An arginine in a surface loop marks the binding site on this target, a putative PIN-family toxin from a bacterial toxin-antitoxin system, possibly represented here by a single domain. The binder is a nanobody, and both chains are numbered sequentially. All structures and binding effects described here come from computation; none is a laboratory measurement.

Target sequence: MKVVLDTNIYAAAFATRGLCCDVYETCLSNHSIVIGMEILKEIRKVFSKKLKMPDEIIDRIIELIKSSCEIVIPAVIEKRVCRDHTDLHVIGTAVAGRVDCLVTGDSDLLTLHKYKWIEILSPREFWDRLSG

Starting nanobody: QVQLVETGGGLVQPGGSLRLSCAASGFTITDVIIGWARQVPGKGLEWVSYIDFFGLIYYQDSVKGRFTISRDNAKSTVYLQMNSLKPEDTAVYYCATEKSYFGIYTGMDSWGQGTQVTVSS

In silico complex, binder last:
């Protein structure tokens, strides 16, 4: 599968061992991850400001993500698609990457359930689909 | 039960070396952030070095190039090699864990009894 992981999935995956960490690791091993530069910028900001990670740790994580993901320029998405317009670039990344799934914990995105061919899943829903 | 037992502290002259060991039990050391914090007299607790659950290593600026953290996952043991020791490194050193970067600067989930390191001429 080709997947986009939302910024908060990366934040949880790198902050603590748990479901999001497992999702990220299985995507690296068995699937393809697509990411946009806007998600990368958000990741750095969250790691620095919310998680208080040291810059050298952040730099190594960003390097790991860049070397393991397909980087795309987000497609332009109509503003009416999301209540929170700051989420539009996540959908745009999924469209530009022609991904199968967008994995997110964001209730606004999850309420869409699907956008075009893209299924919008929680980390639990994505994990359960893989585990059968 | 989570247990952390430190050894290897002592009295050493400036420029000397010590190697601290932390025997961990009751959990898998690759599932947490684990490392060394110190209590400097008259100051609060501070992280010196840690290894996170992805294997990424942090060093406090004051110890970079002098201290080396490592772990042996098979022995559930974490080490701190301390070289070129200075009087300002004098502290009680604790092996400590944290489950999450969310809490890394608000406290520690578990720590041992500590081992005294004294650097004095």

Initially, binder T30, D31 and F53 meet that arginine, target R17. In CDR2, F54 and L56 rest against target helices, while CDR3 residues 99 to 102 gather around target A15 and T16. Framework K64 forms a salt bridge with target E56. Every change below is made in the nanobody, starting from the running best.

The first candidate changes F to Y at position 54 and S to T at position 100. In short, worse binding is predicted. F54 lies against target A13, F14 and C21, and S100 hydrogen-bonds to the backbone of target A15. The variant has no reliable placement, so its contacts are unknown. An added hydroxyl or methyl group could crowd either site.

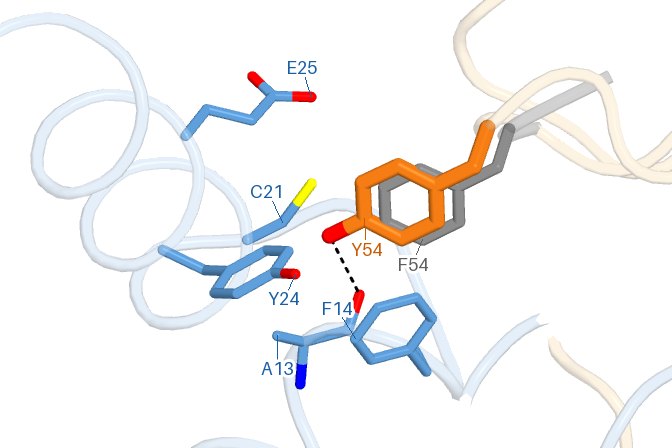
F to Y at position 54 near target F14 and C21, with the old side chain gray, the new one orange and target residues blue. Dashes in these pictures mark polar contacts in a single prediction; a bond that most other predictions lack is treated as absent in the text.

The next changes D to N at position 31 and G to D at position 55. On first reading, the pair is predicted to help binding. The salt bridge from D31 to target R17 gives way to a glancing contact from neutral N31, and position 55 has no consistent partner before or after. The contacts do not explain the gain. Both changes enter the running best.

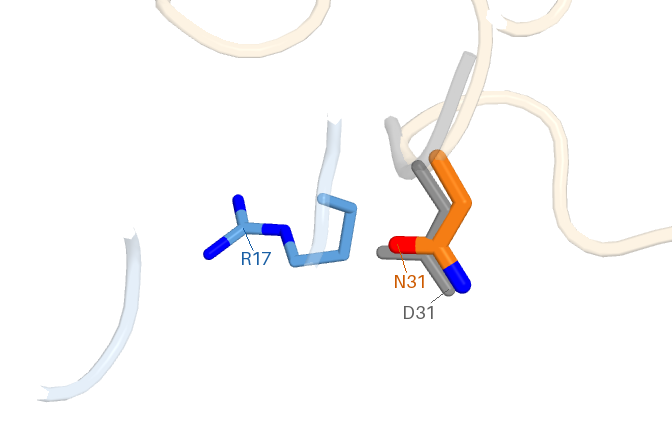
D to N at position 31 beside target R17.

With N to D at position 31, L to N at position 56 and F to Y at position 102, the complex is predicted to bind far less tightly than the running best. L56 normally contacts target I57, R60 and I61, and F102 contacts target A15 and L51. Both largely nonpolar contacts receive more polar side chains, but the variant's position is too uncertain to show the consequences.

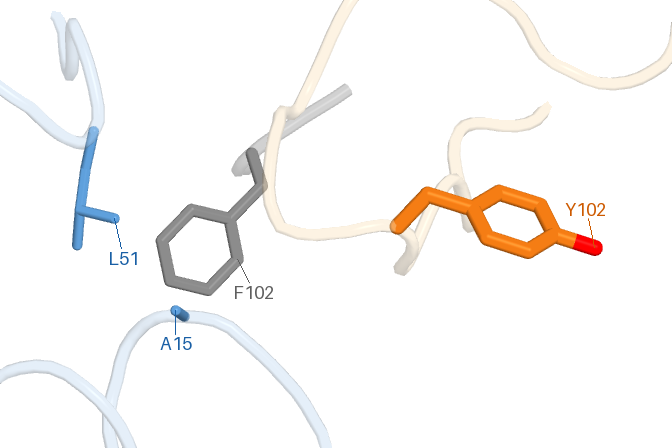
F to Y at position 102, overlaid on the earlier pose, near target A15 and L51.

For L to N at position 56 and F to Y at position 102 alone, the modeled complex suggests much looser binding. Again no dependable arrangement emerges. Because N31 is retained, the aspartate is not needed for the loss: in this background, the pair at the two nonpolar patches suffices.

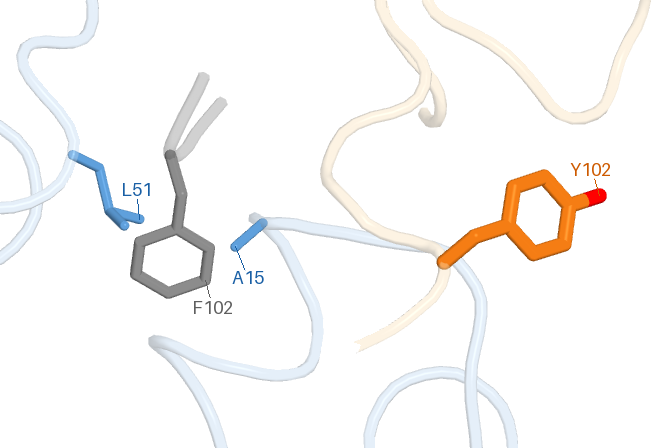
F to Y at position 102, superimposed on the earlier pose, with target A15 and L51.

Another candidate changes F to R at position 53, Y to F at position 58 and F to K at position 102. The prediction, briefly, is far worse binding. F53 spans target F14 through R17, and Y58 touches target P54. The new contacts are unresolved, but positive charges replace two interface rings, and repulsion between R53 and target R17 is plausible.

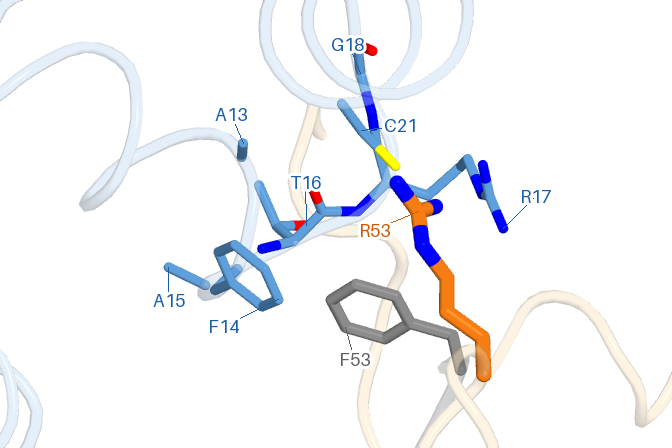
F to R at position 53, placed on the earlier pose, beside target A13 through G18 and C21.

Changing L to P at position 56 and K to H at position 99 appears, in prediction, to hurt binding greatly. The variant cannot be positioned with confidence. Proline has less reach toward target I57 and I61 and may distort CDR2. K99 bonds to target T16 through its backbone, which histidine could in principle also do.

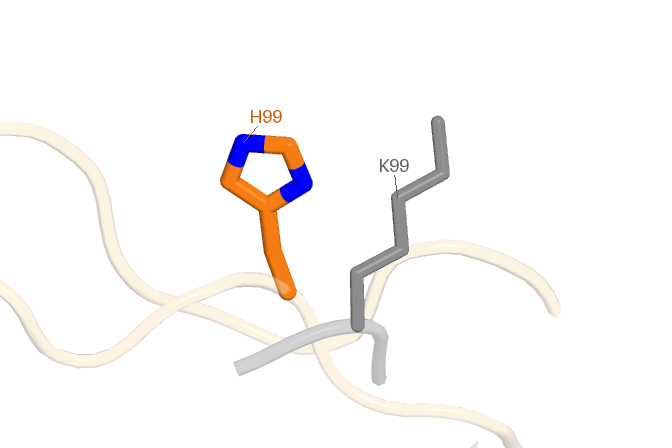
K to H at position 99, overlaid on the earlier pose, with no target residue near enough to draw.

The variant with N to Q at position 31 and S to V at position 100 is expected to bind far more weakly than the running best. Its placement is uncertain. N31 only grazes target R17, whereas the S100 hydroxyl bonds to the target A15 backbone. Valine cannot make that bond, so it is the likelier cause.

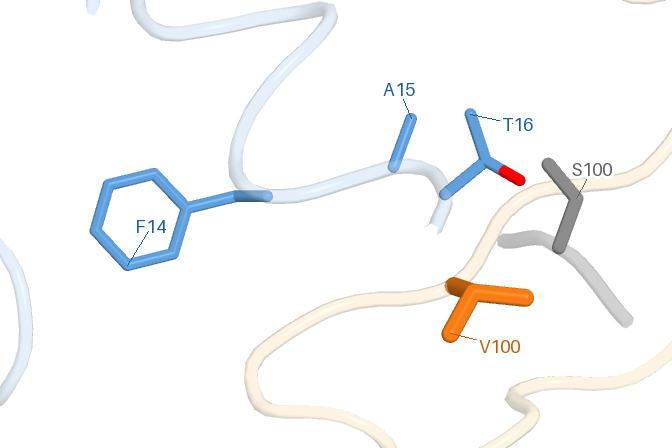
S to V at position 100 near target F14, A15 and T16.

For Y to E at position 58 with S to V at position 100, modeling suggests a large loss of binding, with no trustworthy geometry. The serine hydroxyl is again missing. In addition, glutamate replaces the ring against target P54 and may bring negative charge close to target E56.

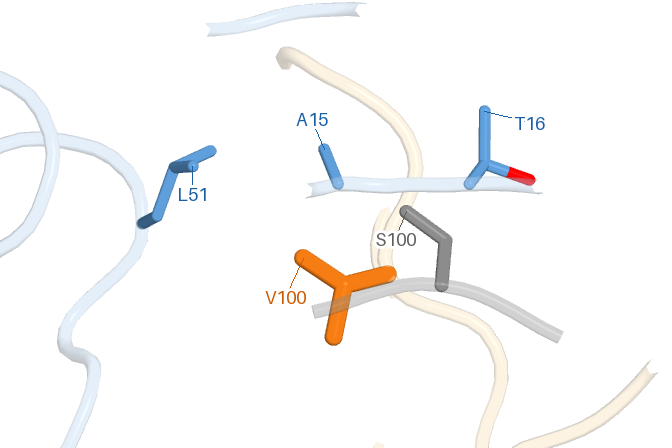
S to V at position 100, set on the earlier pose, with target A15, T16 and L51.

Next come Y to R at position 50 and Y to F at position 101. In brief, far worse binding is predicted. Y50 only brushes target P54, while Y101 contacts target A15 and M53 and forms a backbone-to-backbone hydrogen bond with A15. Phenylalanine could preserve these, so the old contacts offer little explanation, and the new ones are undetermined.

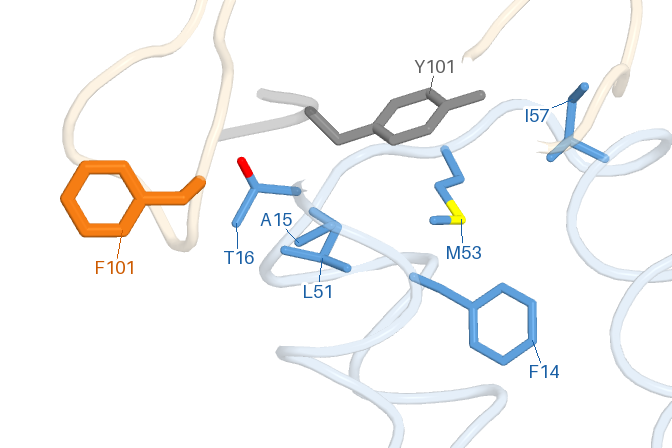
Y to F at position 101, overlaid on the earlier pose, near target A15, L51 and M53.

Changing Y to F at position 58 and E to R at position 98 is predicted to help binding. F58 keeps the contact with target P54 and adds target I57, consistent with a nonpolar ring suiting a nonpolar surface. Binder N31 also settles against target R17. Position 98 has no persistent contact either way, although its charge reversal could act indirectly. Both changes are carried forward.

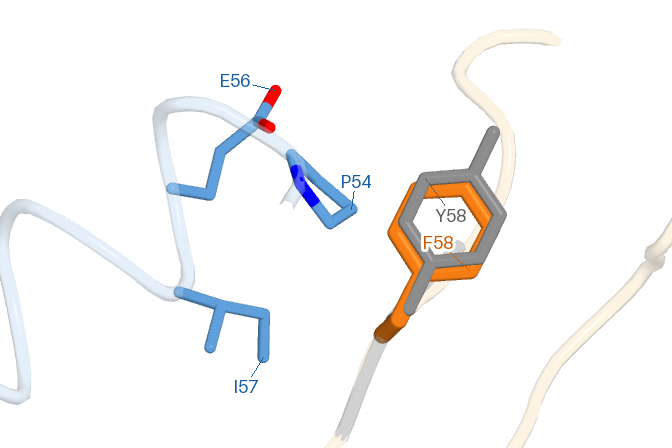
Y to F at position 58 beside target P54, E56 and I57.

With L to T at position 56 and I to T at position 57, the computed complex binds far less tightly than the running best. Binder I57 only skims target I57, but L56 has fuller contact with that helix. The variant lacks a credible placement. Two adjacent branched, polar residues might alter the shape of CDR2.

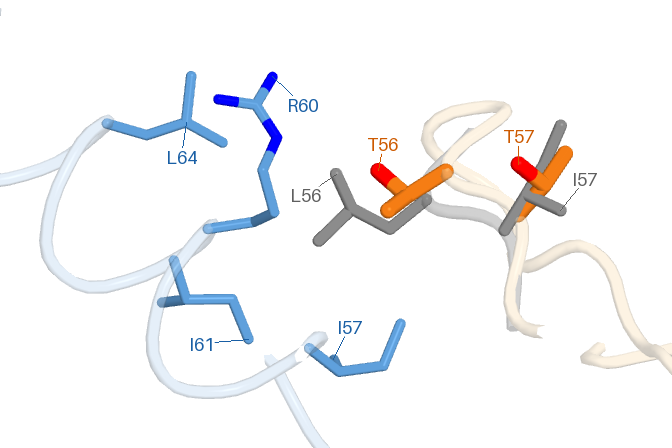
L to T at position 56 and I to T at position 57, on the earlier pose, facing target I57, R60, I61 and L64.

The following candidate changes L to W at position 56, K to T at position 99 and S to M at position 100. The model suggests much looser binding and leaves the geometry unresolved. Tryptophan may be too bulky beside target I57 and I61, and methionine cannot replace the serine's bond to target A15. K99 has only marginal contact to lose.

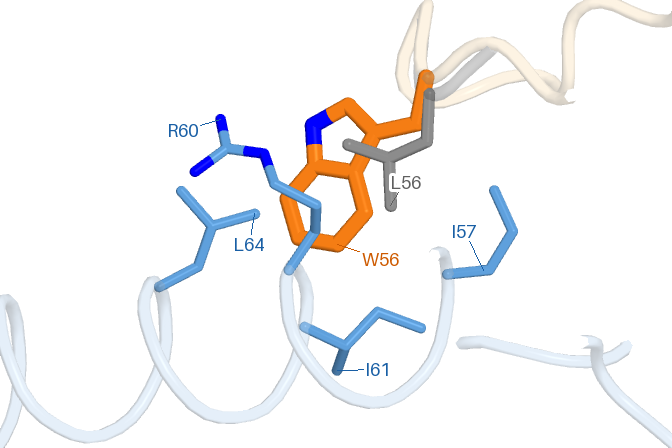
L to W at position 56, superimposed on the earlier pose, near target I57, R60, I61 and L64.

For F to L at position 53 and Y to R at position 105, the summary prediction is essentially unchanged binding. L53 loses target A15 but retains target T16 and R17, including its backbone bond to R17. R105 stays against target K52 and adds a hydrogen bond to its backbone, while binder T30 regains a backbone bond to target R17. These differences may offset one another. Neither change is kept.

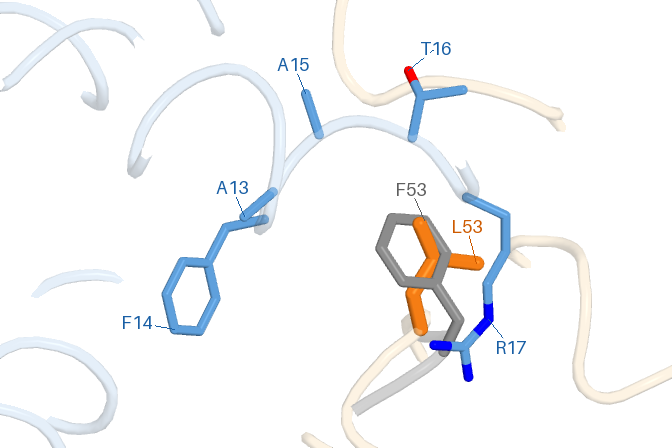
F to L at position 53 alongside target A13 through R17.

Changing T to V at position 30, D to K at position 52 and S to P at position 100 appears to hurt predicted binding severely. T30 and D52 only lightly touch target R17 and I57, respectively. No placement is convincing, but proline removes the hydroxyl that bonds to target A15 and restricts CDR3, and the charge reversal could disturb CDR2.

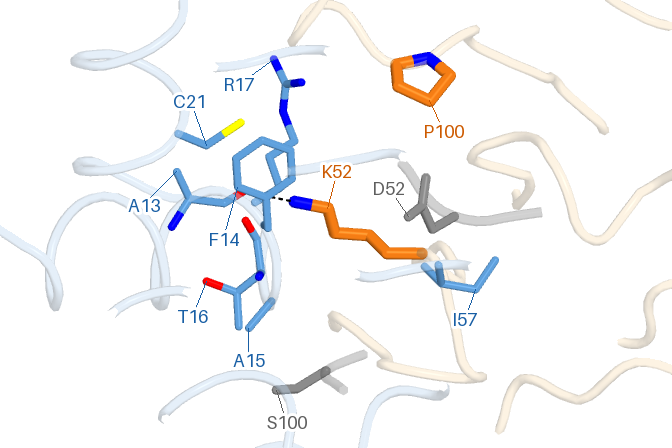
D to K at position 52 and S to P at position 100, near target A13 through R17, C21 and I57.

With L to N at position 56, F to Y at position 102 and I to L at position 104, the complex is predicted to bind more tightly than the running best. N56 retains only target I57, while Y102 adds target K50 to A15 and L51. L104 loses the faint contacts of I104 with target L51 and K52. The first two changes previously gave a large predicted loss together, so their effect evidently depends on context: L104, the F58 and R98 acquired since, or some combination. All three are adopted.

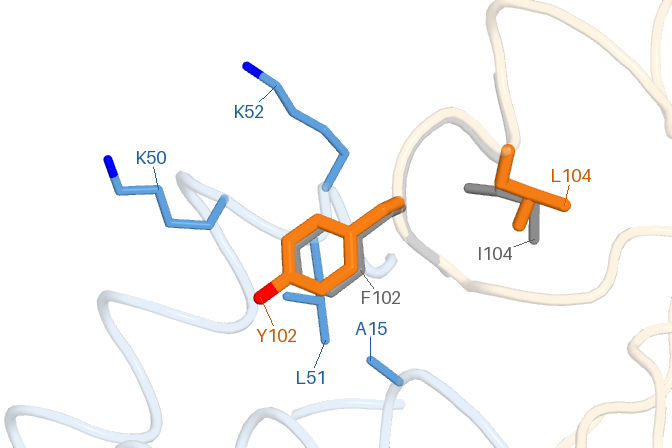
F to Y at position 102 and I to L at position 104, with target A15, K50, L51 and K52.

For N to D at position 31, F to Y at position 54 and S to V at position 100, modeling suggests far looser binding. In the running best, N31 rests on target R17, F54 contacts target F14, C21 and E25, and S100 hydrogen-bonds to both target A15 and T16. The variant cannot be placed reliably, but valine would forfeit both bonds.

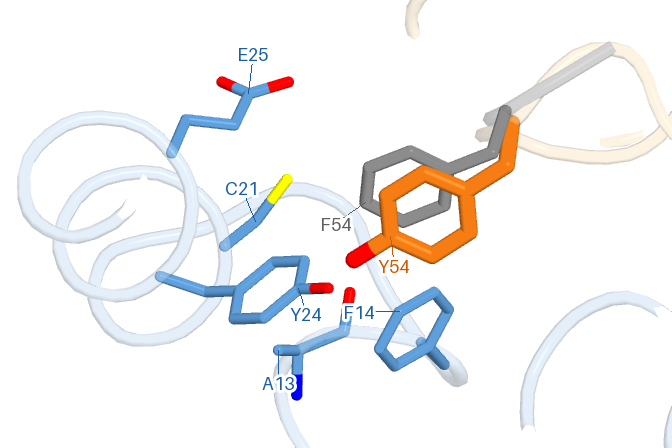
F to Y at position 54, overlaid on the earlier pose, near target F14, C21, Y24 and E25.

A further candidate changes N to D at position 31, N to I at position 56 and T to G at position 106. In short, far worse binding is predicted. Yet D31 restores the salt bridge with target R17, I56 reaches target R60 and I61 as well as I57, and small gains appear elsewhere. Position 106 has no stable contact in either form. The contacts do not account for the loss; glycine might make CDR3 more flexible.

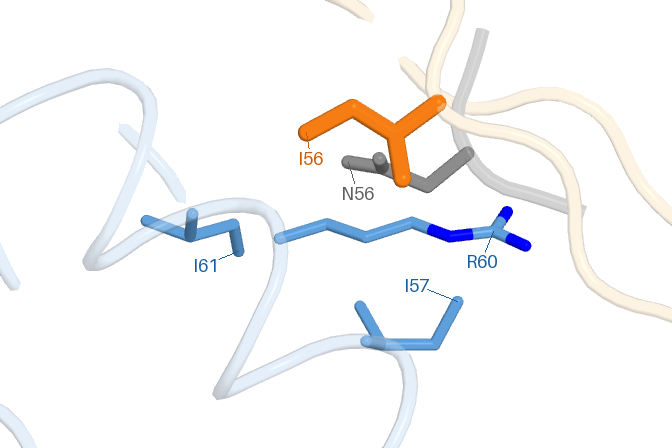
N to I at position 56 facing target I57, R60 and I61.

The best design overall carries N31, D55, N56, F58, R98, Y102 and L104. Its predicted binding is far better than that of the starting nanobody, although confidence in the modeled interface is moderate.

Final nanobody: QVQLVETGGGLVQPGGSLRLSCAASGFTITNVIIGWARQVPGKGLEWVSYIDFFDNIFYQDSVKGRFTISRDNAKSTVYLQMNSLKPEDTAVYYCATRKSYYGLYTGMDSWGQGTQVTVSS

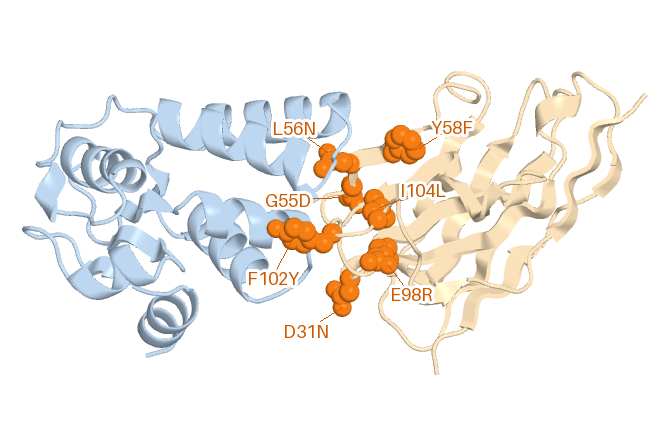
The final complex, with the target pale blue, the binder pale orange and side chains that differ from the start as orange spheres.

For this target, the predictions favor a binder that grips A15, T16 and R17 through hydrogen bonds, several involving backbone, and surrounds them with aromatic side chains. Binder position 100 appears to need serine, since every candidate replacing it fares worse, though always alongside other changes. The favored design places Y101 against target A15, L51 and M53, Y102 against target A15, K50 and L51, F54 against target F14 and C21, and F58 against target P54. Position 53 accepts phenylalanine or leucine, the latter seen only with R105, and K64 retains its salt bridge with target E56.

The predictions also favor neutral asparagine at position 31 over an aspartate paired with target R17, and leucine or, in the right background, asparagine at position 56. They argue against charges replacing the rings at 53, 58 and 102, tyrosine at 54, and proline at 56 or 100. Because changes are made in groups, these preferences remain inferences, and additional contacts alone do not ensure better predicted binding.